# Designing a minibinder against a diacylglyceryl transferase

A tryptophan on one of the target's helices is the landmark of this site, with several binder side chains gathered around its ring in the starting model. The target is a diacylglyceryl transferase from Alphaproteobacteria, possibly a single domain of it, and the binder is an 85-residue helical miniprotein. All structures and binding effects described here come from prediction, not measurement.

Target sequence: MALPVQNEFEEIDNPLDVVEHMAVQNKWVFDRNSENEINLAFQGQWGDYHLTVSWRDQIETLHLTCALELRVPANRRQEMQALLNLINEQLWIGHFEMWDQEGQIAYRYGLLLAAVEGASLEQCQSMIEIAVDACDRFYPACQYVIWAGKTAKDAAEAALFETAGTA

Starting binder sequence: MSLLDKLPPEDLEKARRMVELMGGDEEDLLVFAIMNSLQNPDRRAELADAAPEKGEDAMRDFAEKVRRDGAVTAEHVQDLVRALR

Structure prediction before any mutation:
Amino acid sequence: MALPVQNEFEEIDNPLDVVEHMAVQNKWVFDRNSENEINLAFQGQWGDYHLTVSWRDQIETLHLTCALELRVPANRRQEMQALLNLINEQLWIGHFEMWDQEGQIAYRYGLLLAAVEGASLEQCQSMIEIAVDACDRFYPACQYVIWAGKTAKDAAEAALFETAGTA
Amino acid sequence: MSLLDKLPPEDLEKARRMVELMGGDEEDLLVFAIMNSLQNPDRRAELADAAPEKGEDAMRDFAEKVRRDGAVTAEHVQDLVRALR
């Protein structure tokens, strides 16, 4: 067979080659700034998301960070910490954190590939889609805590009940 | 012509969707629309233009308060909304 089979892209040595392939295919804005790091930009429902996907071959781990374009004022950071804890209680994959120095909010996820199969196209796609979806789902709650004076509990409940319908 | 009619349309539309999703009143809507605009340096000038008689002074006062306090607060934004109306 002269043409490469789809599985060749799923079993490459560096999983960032799969991520780069997807970025080219989908015409995403990206910059592969090293063999082990690719930066992607996505226009989400509420703002721009900046993803960094890093490969650490020594521990066979693919790391994803998705930063939100939000800065949490110092006087709201304690309430934001409470919100992120409530959000993270509901997440099966990844978590949100706040970087205290800058008040920046980011989603973080680590995919361990210490196995014989490596990363597939579907794993890389799902990882990115899950991160973007989580950011889309919870960005409004973050804004409400920052700007509308909502408590973490009220903001979290509004964001969670939207997906549950008329609960 | 109200402030709502003069705000950048993309920022206002996003704020309307957020208020529809999360709840809120017109003040929340204006706060979110202006915050969306403030996060884009190119659109800060459009905010001043939204209230030509007041906008330049309002934006200057907002910037001074933020610099004095070292961060943007909800009170700063609420004051800006009031000044632009």

That tryptophan is target W147, met by binder V31, F32 and M35 from helix 2 and A74 from helix 5. Binder helix 1 lies across a second target tryptophan, the loop residue W46, and the helical patch around target P140 and Y144. Each mutant is compared with the parent sequence, meaning the best design up to that point. Replacements always refer to the binder.

## Binder helices 1 and 2

Q: Binder M35 rests against target W147, Q39 grazes target E69 and Y139, and the loop residue K6 has no lasting contact with the target. What do K6Y, M35V and Q39S do together?

A: The mutant ranks better and becomes the parent sequence. V35 still meets target W147, while Y6 and S39 make no consistent contact. A compact hydrophobic side chain seems sufficient beside the tryptophan, but the gain cannot be assigned to any one replacement.

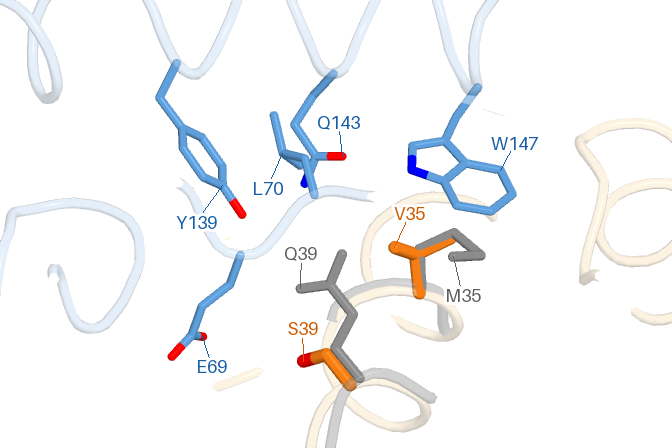
M35V and Q39S near target E69, Y139 and W147, with old side chains in gray, new ones in orange and target residues in blue. These views use one predicted model apiece and draw its polar contacts as dashes; the description keeps to bonds found in a majority of the models.

Q: Binder K14 lies against target W46 and hydrogen-bonds to its backbone, M18 touches target W46, P140, Q143 and Y144, and V31 brushes target W147. How does a mutant with K14L, M18F and V31I fare?

A: It ranks far worse and is set aside. The model cannot place this binder with confidence, so its new contacts are unknown. Leucine cannot supply a side-chain hydrogen bond, and a rigid phenylalanine may fit poorly where methionine bends among target residues, but both explanations are conjecture.

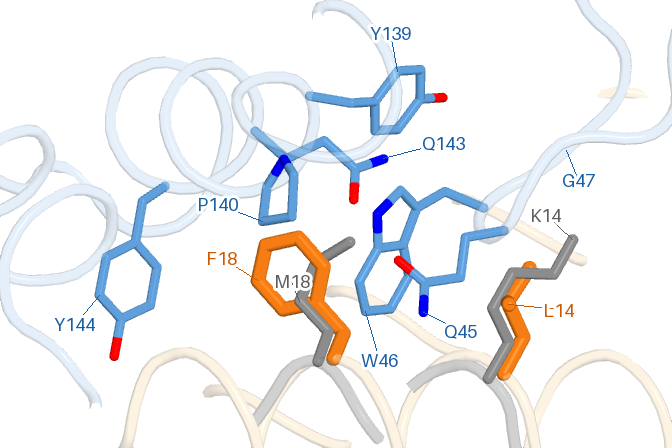
M18F and K14L with target W46, P140, Q143 and Y144.

Q: Binder E20, in helix 1, makes no regular contact with the target, and V31 only skims target W147. What follows from E20T with V31F?

A: Predicted binding is much weaker, and the parent sequence stays. T20 makes no regular contact either, and F31 engages target W147 no more than valine does. The contacts do not explain the drop. Threonine may weaken the helix, or the large ring may crowd the binder's own fold.

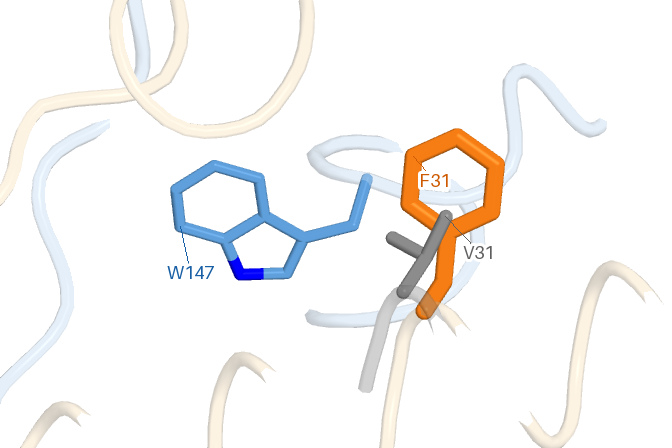
V31F beside target W147.

## Binder helix 3 and the surface around target W46

Q: Binder R43 sits in helix 3, without a persistent target contact. What is the effect of R43H?

A: This replacement is predicted to improve binding and is carried forward. H43 also stays clear of the target, and elsewhere binder L21 loses a contact with target P140. Neither observation accounts for the gain, which may arise indirectly through the binder's charge or fold.

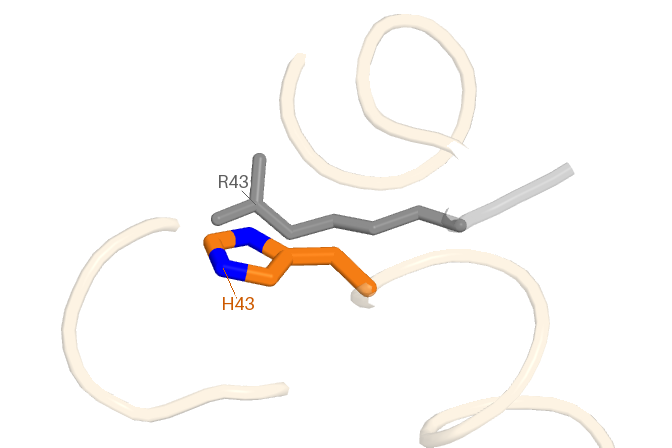
R43H, with no target residue near enough to be drawn.

Q: Binder L21 touches target W46, while F32 lies against target Q143, Y144 and W147. How do L21F and F32M compare with the parent sequence?

A: The mutant ranks better, and both replacements are kept. F21 retains target W46 and extends to R137 and P140, while M32 keeps the same partners as F32. Binder M22 also gains target A155, and binder D28 forms a salt bridge with target K150. The aromatic ring plausibly covers more surface than leucine, and a flexible methionine may let helix 2 settle, though their contributions are not separated.

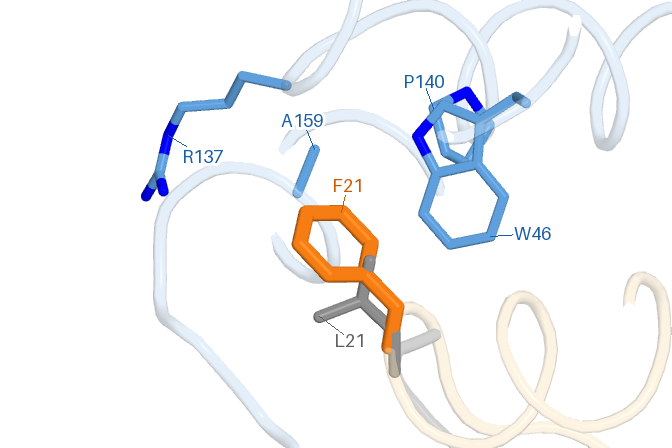
L21F among target W46, R137, P140 and A159.

Q: In the current model, binder K14 leans on target W46. What happens when K14E reverses its charge?

A: Predicted binding is about the same, so the parent sequence keeps lysine. E14 makes only glancing contact with target W46. Neither the positive charge nor close contact at this position appears essential.

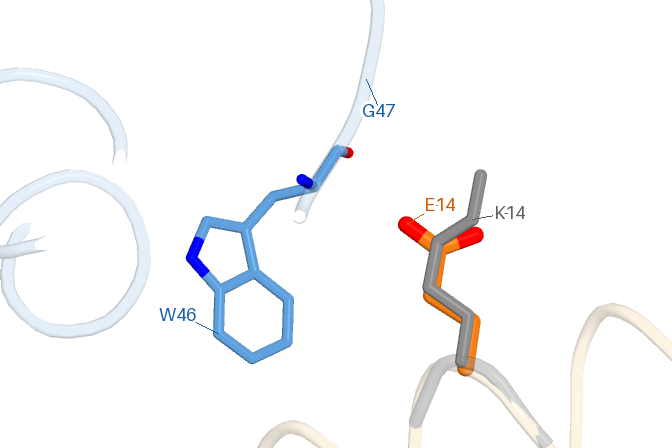
K14E next to target W46 and G47.

Q: Binder L12 belongs to helix 1 and has no stable contact with the target. What does L12R do?

A: It is predicted to impair binding severely and is not kept. R12 makes no stable contact either, so the interface offers no direct explanation. Leucine may help hold the binder's helices together, a role that a charged arginine would fill poorly.

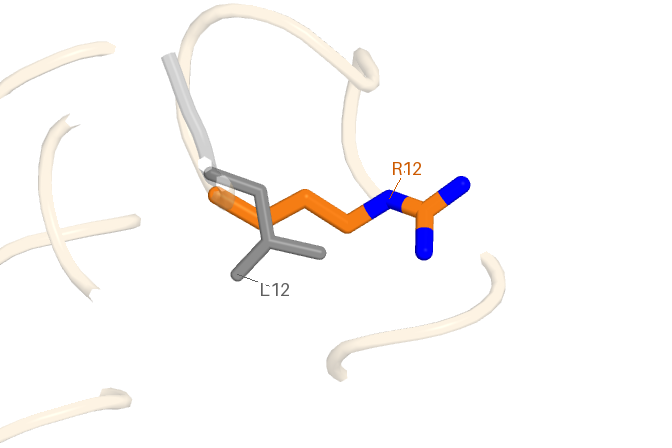
L12R, with no target residue close enough to appear.

## Binder helix 5 and target W147

Q: Binder A74 presents its methyl group to target W147. How does A74M rank?

A: It ranks better and becomes the new parent sequence. M74 keeps target W147 and also reaches target R76 and G149. The long, flexible side chain probably covers surface that alanine leaves open.

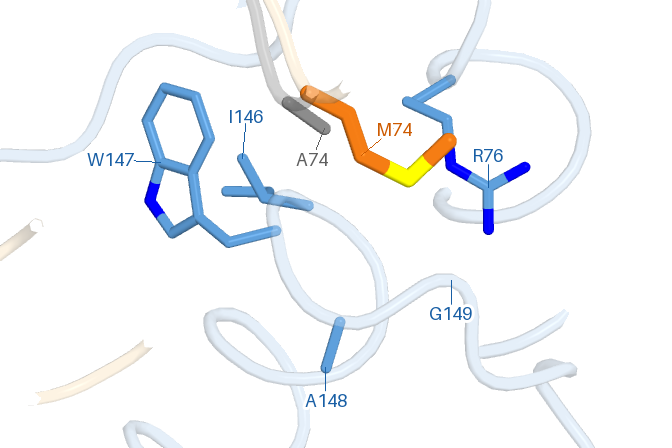
A74M with target R76, W147 and G149.

Q: Binder M74 now spans target R76, W147 and G149. What is the result of M74L?

A: Predicted binding is far weaker, so methionine stays. L74 touches only target W147. Binder F21 also loses target R137, and binder Q78 loses a hydrogen bond to the backbone of target W147. Hydrophobicity alone is apparently not enough: the shorter, branched leucine seems to lack methionine's reach and may shift the binder slightly.

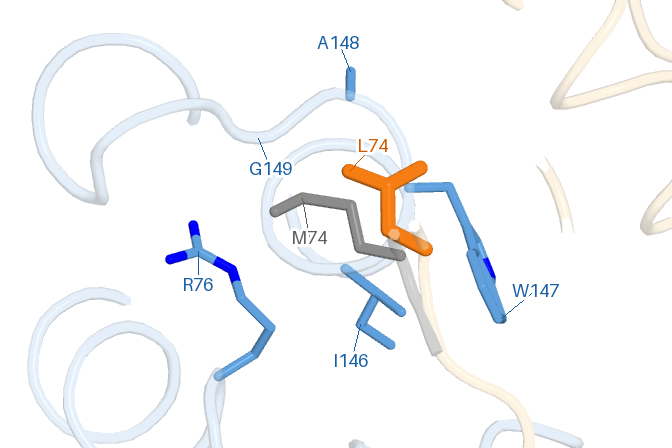
M74L beside target R76, W147 and G149.

## The face from target W46 to Y144 and its neighbors

Q: Binder M18 contacts target W46, Y139, P140, Q143 and Y144, and the loop residue T73 lightly touches target P73 and W147. What comes of M18V with T73V?

A: The mutant ranks much worse and is dropped. V18 keeps only target W46, and V73 has no lasting contact. Binder D28 gains target Y144, but binder G23 loses its backbone hydrogen bond to that tyrosine, F21 loses target R137 and M74 loses target R76. Valine is probably too short to bridge the target's loop and helix as M18 does, although T73V may share the blame.

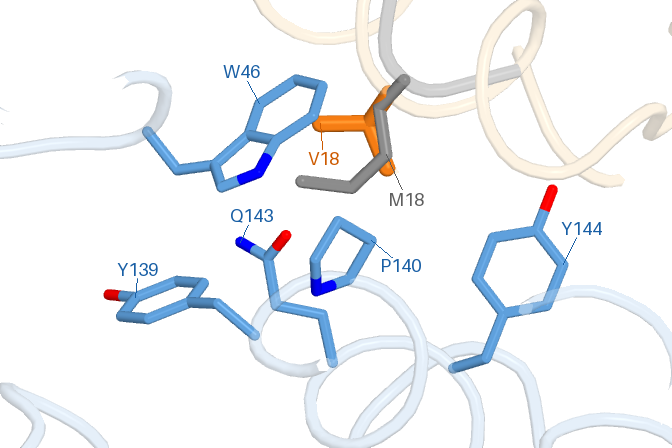
M18V with target W46, Y139, P140, Q143 and Y144.

Q: In the parent sequence that carries M74, binder K14 both touches target W46 and hydrogen-bonds to its backbone. What does K14E do in this setting?

A: The ranking is essentially unchanged, and lysine is retained. E14 lacks the hydrogen bond and only brushes target W46. This suggests that the bond contributes little, and that its loss is unlikely to explain the earlier result with K14L, M18F and V31I.

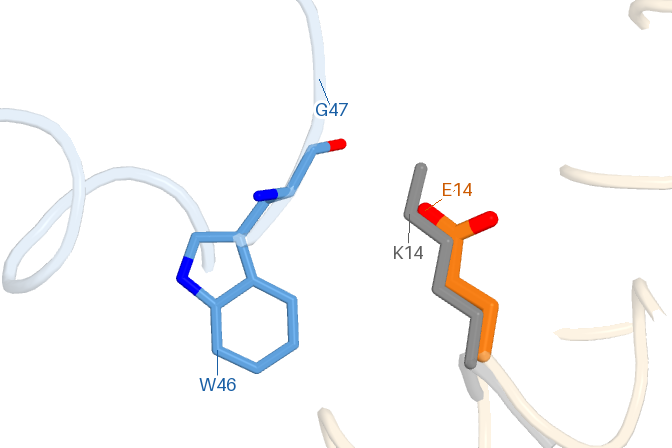
K14E alongside target W46 and G47.

Q: Binder F21 meets target W46, R137 and P140, V35 rests on target W147, and Q78 hydrogen-bonds to the backbone of that same W147. How does the combination of F21V, V35M and Q78E fare?

A: These replacements are predicted to impair binding greatly, and none is kept. V21 reaches only target W46, and E78 has no consistent contact. M35 still touches target W147, but binder M74 no longer does. Valine covers less surface than phenylalanine, and glutamate lacks glutamine's hydrogen-bond donor, so several losses may add up.

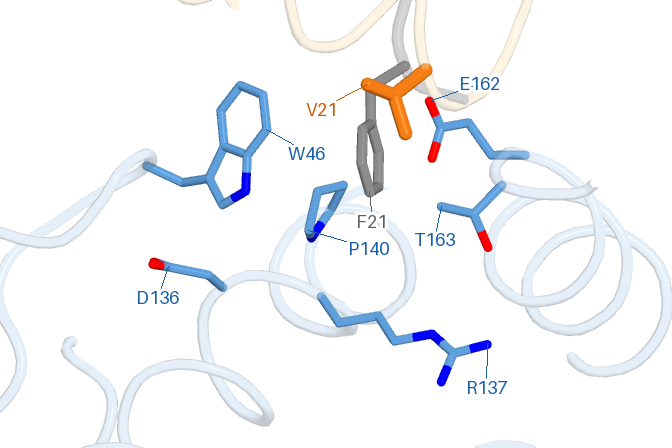
F21V near target W46, R137 and P140.

Q: Binder P8 sits in a loop with no regular target contact, V35 touches target W147, and M74 reaches target R76, W147 and G149. What do P8S, V35M and M74A do?

A: Predicted binding is much weaker, leaving the parent sequence in place. S8 remains out of contact, and M35 and A74 touch only target W147. The lost reach at position 74 likely contributes, since A74M ranks better on its own, but the other replacements may matter too.

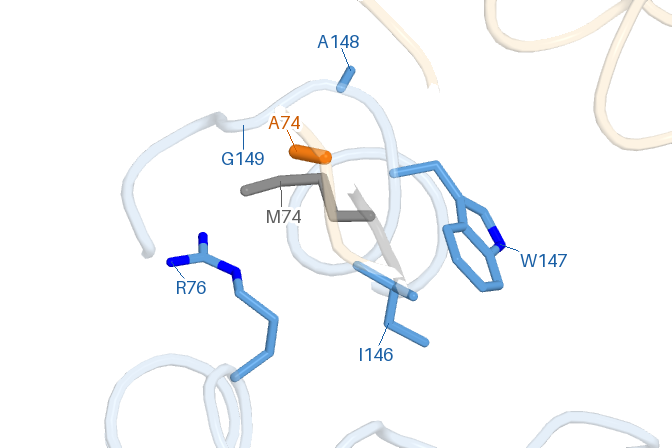
M74A with target R76, W147 and G149.

Q: Binder F21 lies against target W46, R137 and P140, M32 against target Q143, Y144 and W147, and V35 against target W147. How does a mutant with F21A, M32F and V35M rank?

A: It ranks far worse and is discarded. A21 merely grazes target E162, F32 keeps target Q143 and Y144 but not W147, and M35 still meets W147. Elsewhere, binder M22 loses target A155, M74 loses target R76, and Q78 loses its hydrogen bond to the target backbone. Removing the ring at position 21 plausibly leaves a gap, though its effect cannot be separated from the helix 2 replacements.

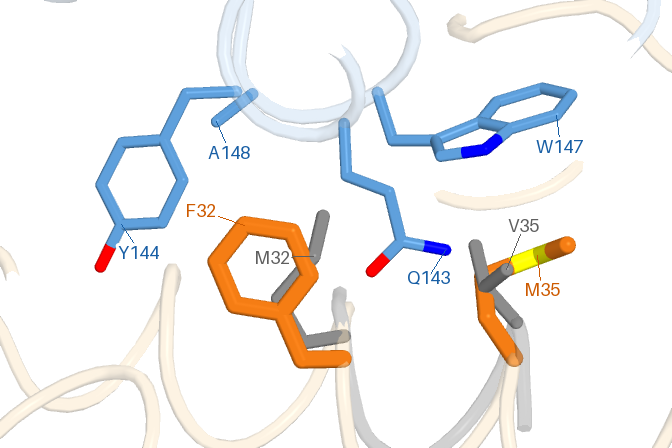
M32F and V35M beside target Q143, Y144, W147 and A148.

Q: Binder M22 lies among target P140, A141, Y144, A155, A158 and A159. What is the effect of M22V?

A: Predicted binding is far weaker, and methionine is retained. V22 keeps target P140, Y144 and A158 but loses A141, A155 and A159. These small alanines seem to line a hydrophobic recess that methionine fills and valine cannot. Valine's lower preference for helices may add to the cost.

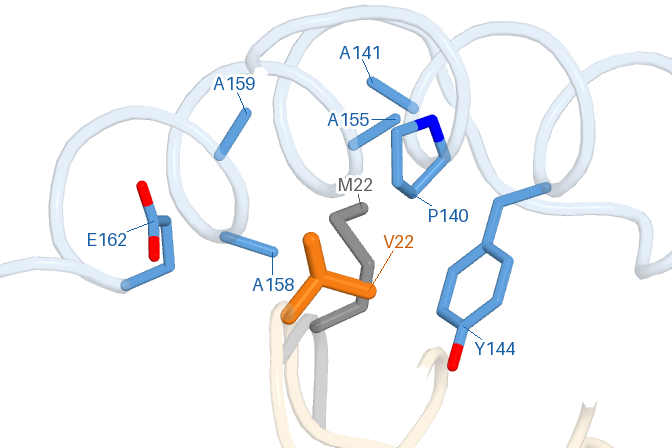
M22V among target P140, A141, Y144, A155, A158 and A159.

## The interface as a whole

The best design carries K6Y, L21F, F32M, M35V, Q39S, R43H and A74M. It ranks far better than the starting binder, and its interface is predicted with confidence.

Final binder sequence: MSLLDYLPPEDLEKARRMVEFMGGDEEDLLVMAIVNSLSNPDHRAELADAAPEKGEDAMRDFAEKVRRDGAVTMEHVQDLVRALR

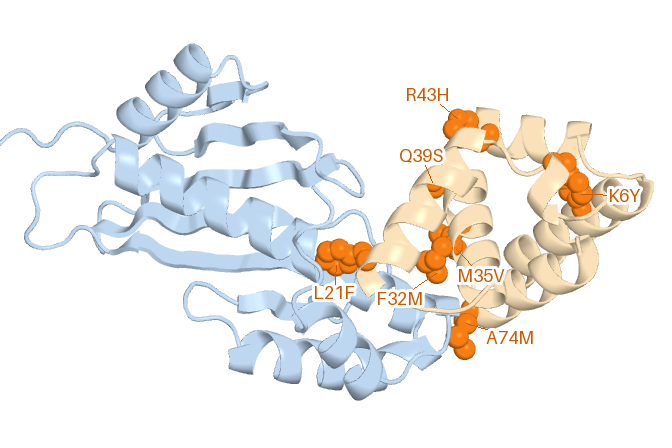
The whole final complex, with the target in pale blue, the binder in pale orange and side chains that differ from the start as orange spheres.

The predictions favor long hydrophobic side chains that span neighboring target residues. The clearest cases, each tested by single replacements, are binder M22 in the alanine-rich patch by target Y144 and binder M74 across target R76, W147 and G149. With less direct evidence, they favor methionine at binder position 18, bridging target W46 and the P140 to Y144 stretch, and phenylalanine at 21, covering target W46, R137 and P140.

Around target W147, the favored design uses valine at binder positions 31 and 35 and methionine at 32, although none is tested alone. Its modelled polar contacts include binder G23 with target Y144, D28 with target K150, E75 with target N75, and Q78 with the backbone of target W147. Binder position 14 accepts either lysine or glutamate, and histidine is preferred to arginine at 43, away from the target.

The predictions argue against valine at binder position 22, leucine or alanine at 74, and arginine at 12, even though that position has no stable target contact. Small side chains at 18 and 21, and larger ones at 31, appear only in poorly ranked combinations and also deserve caution.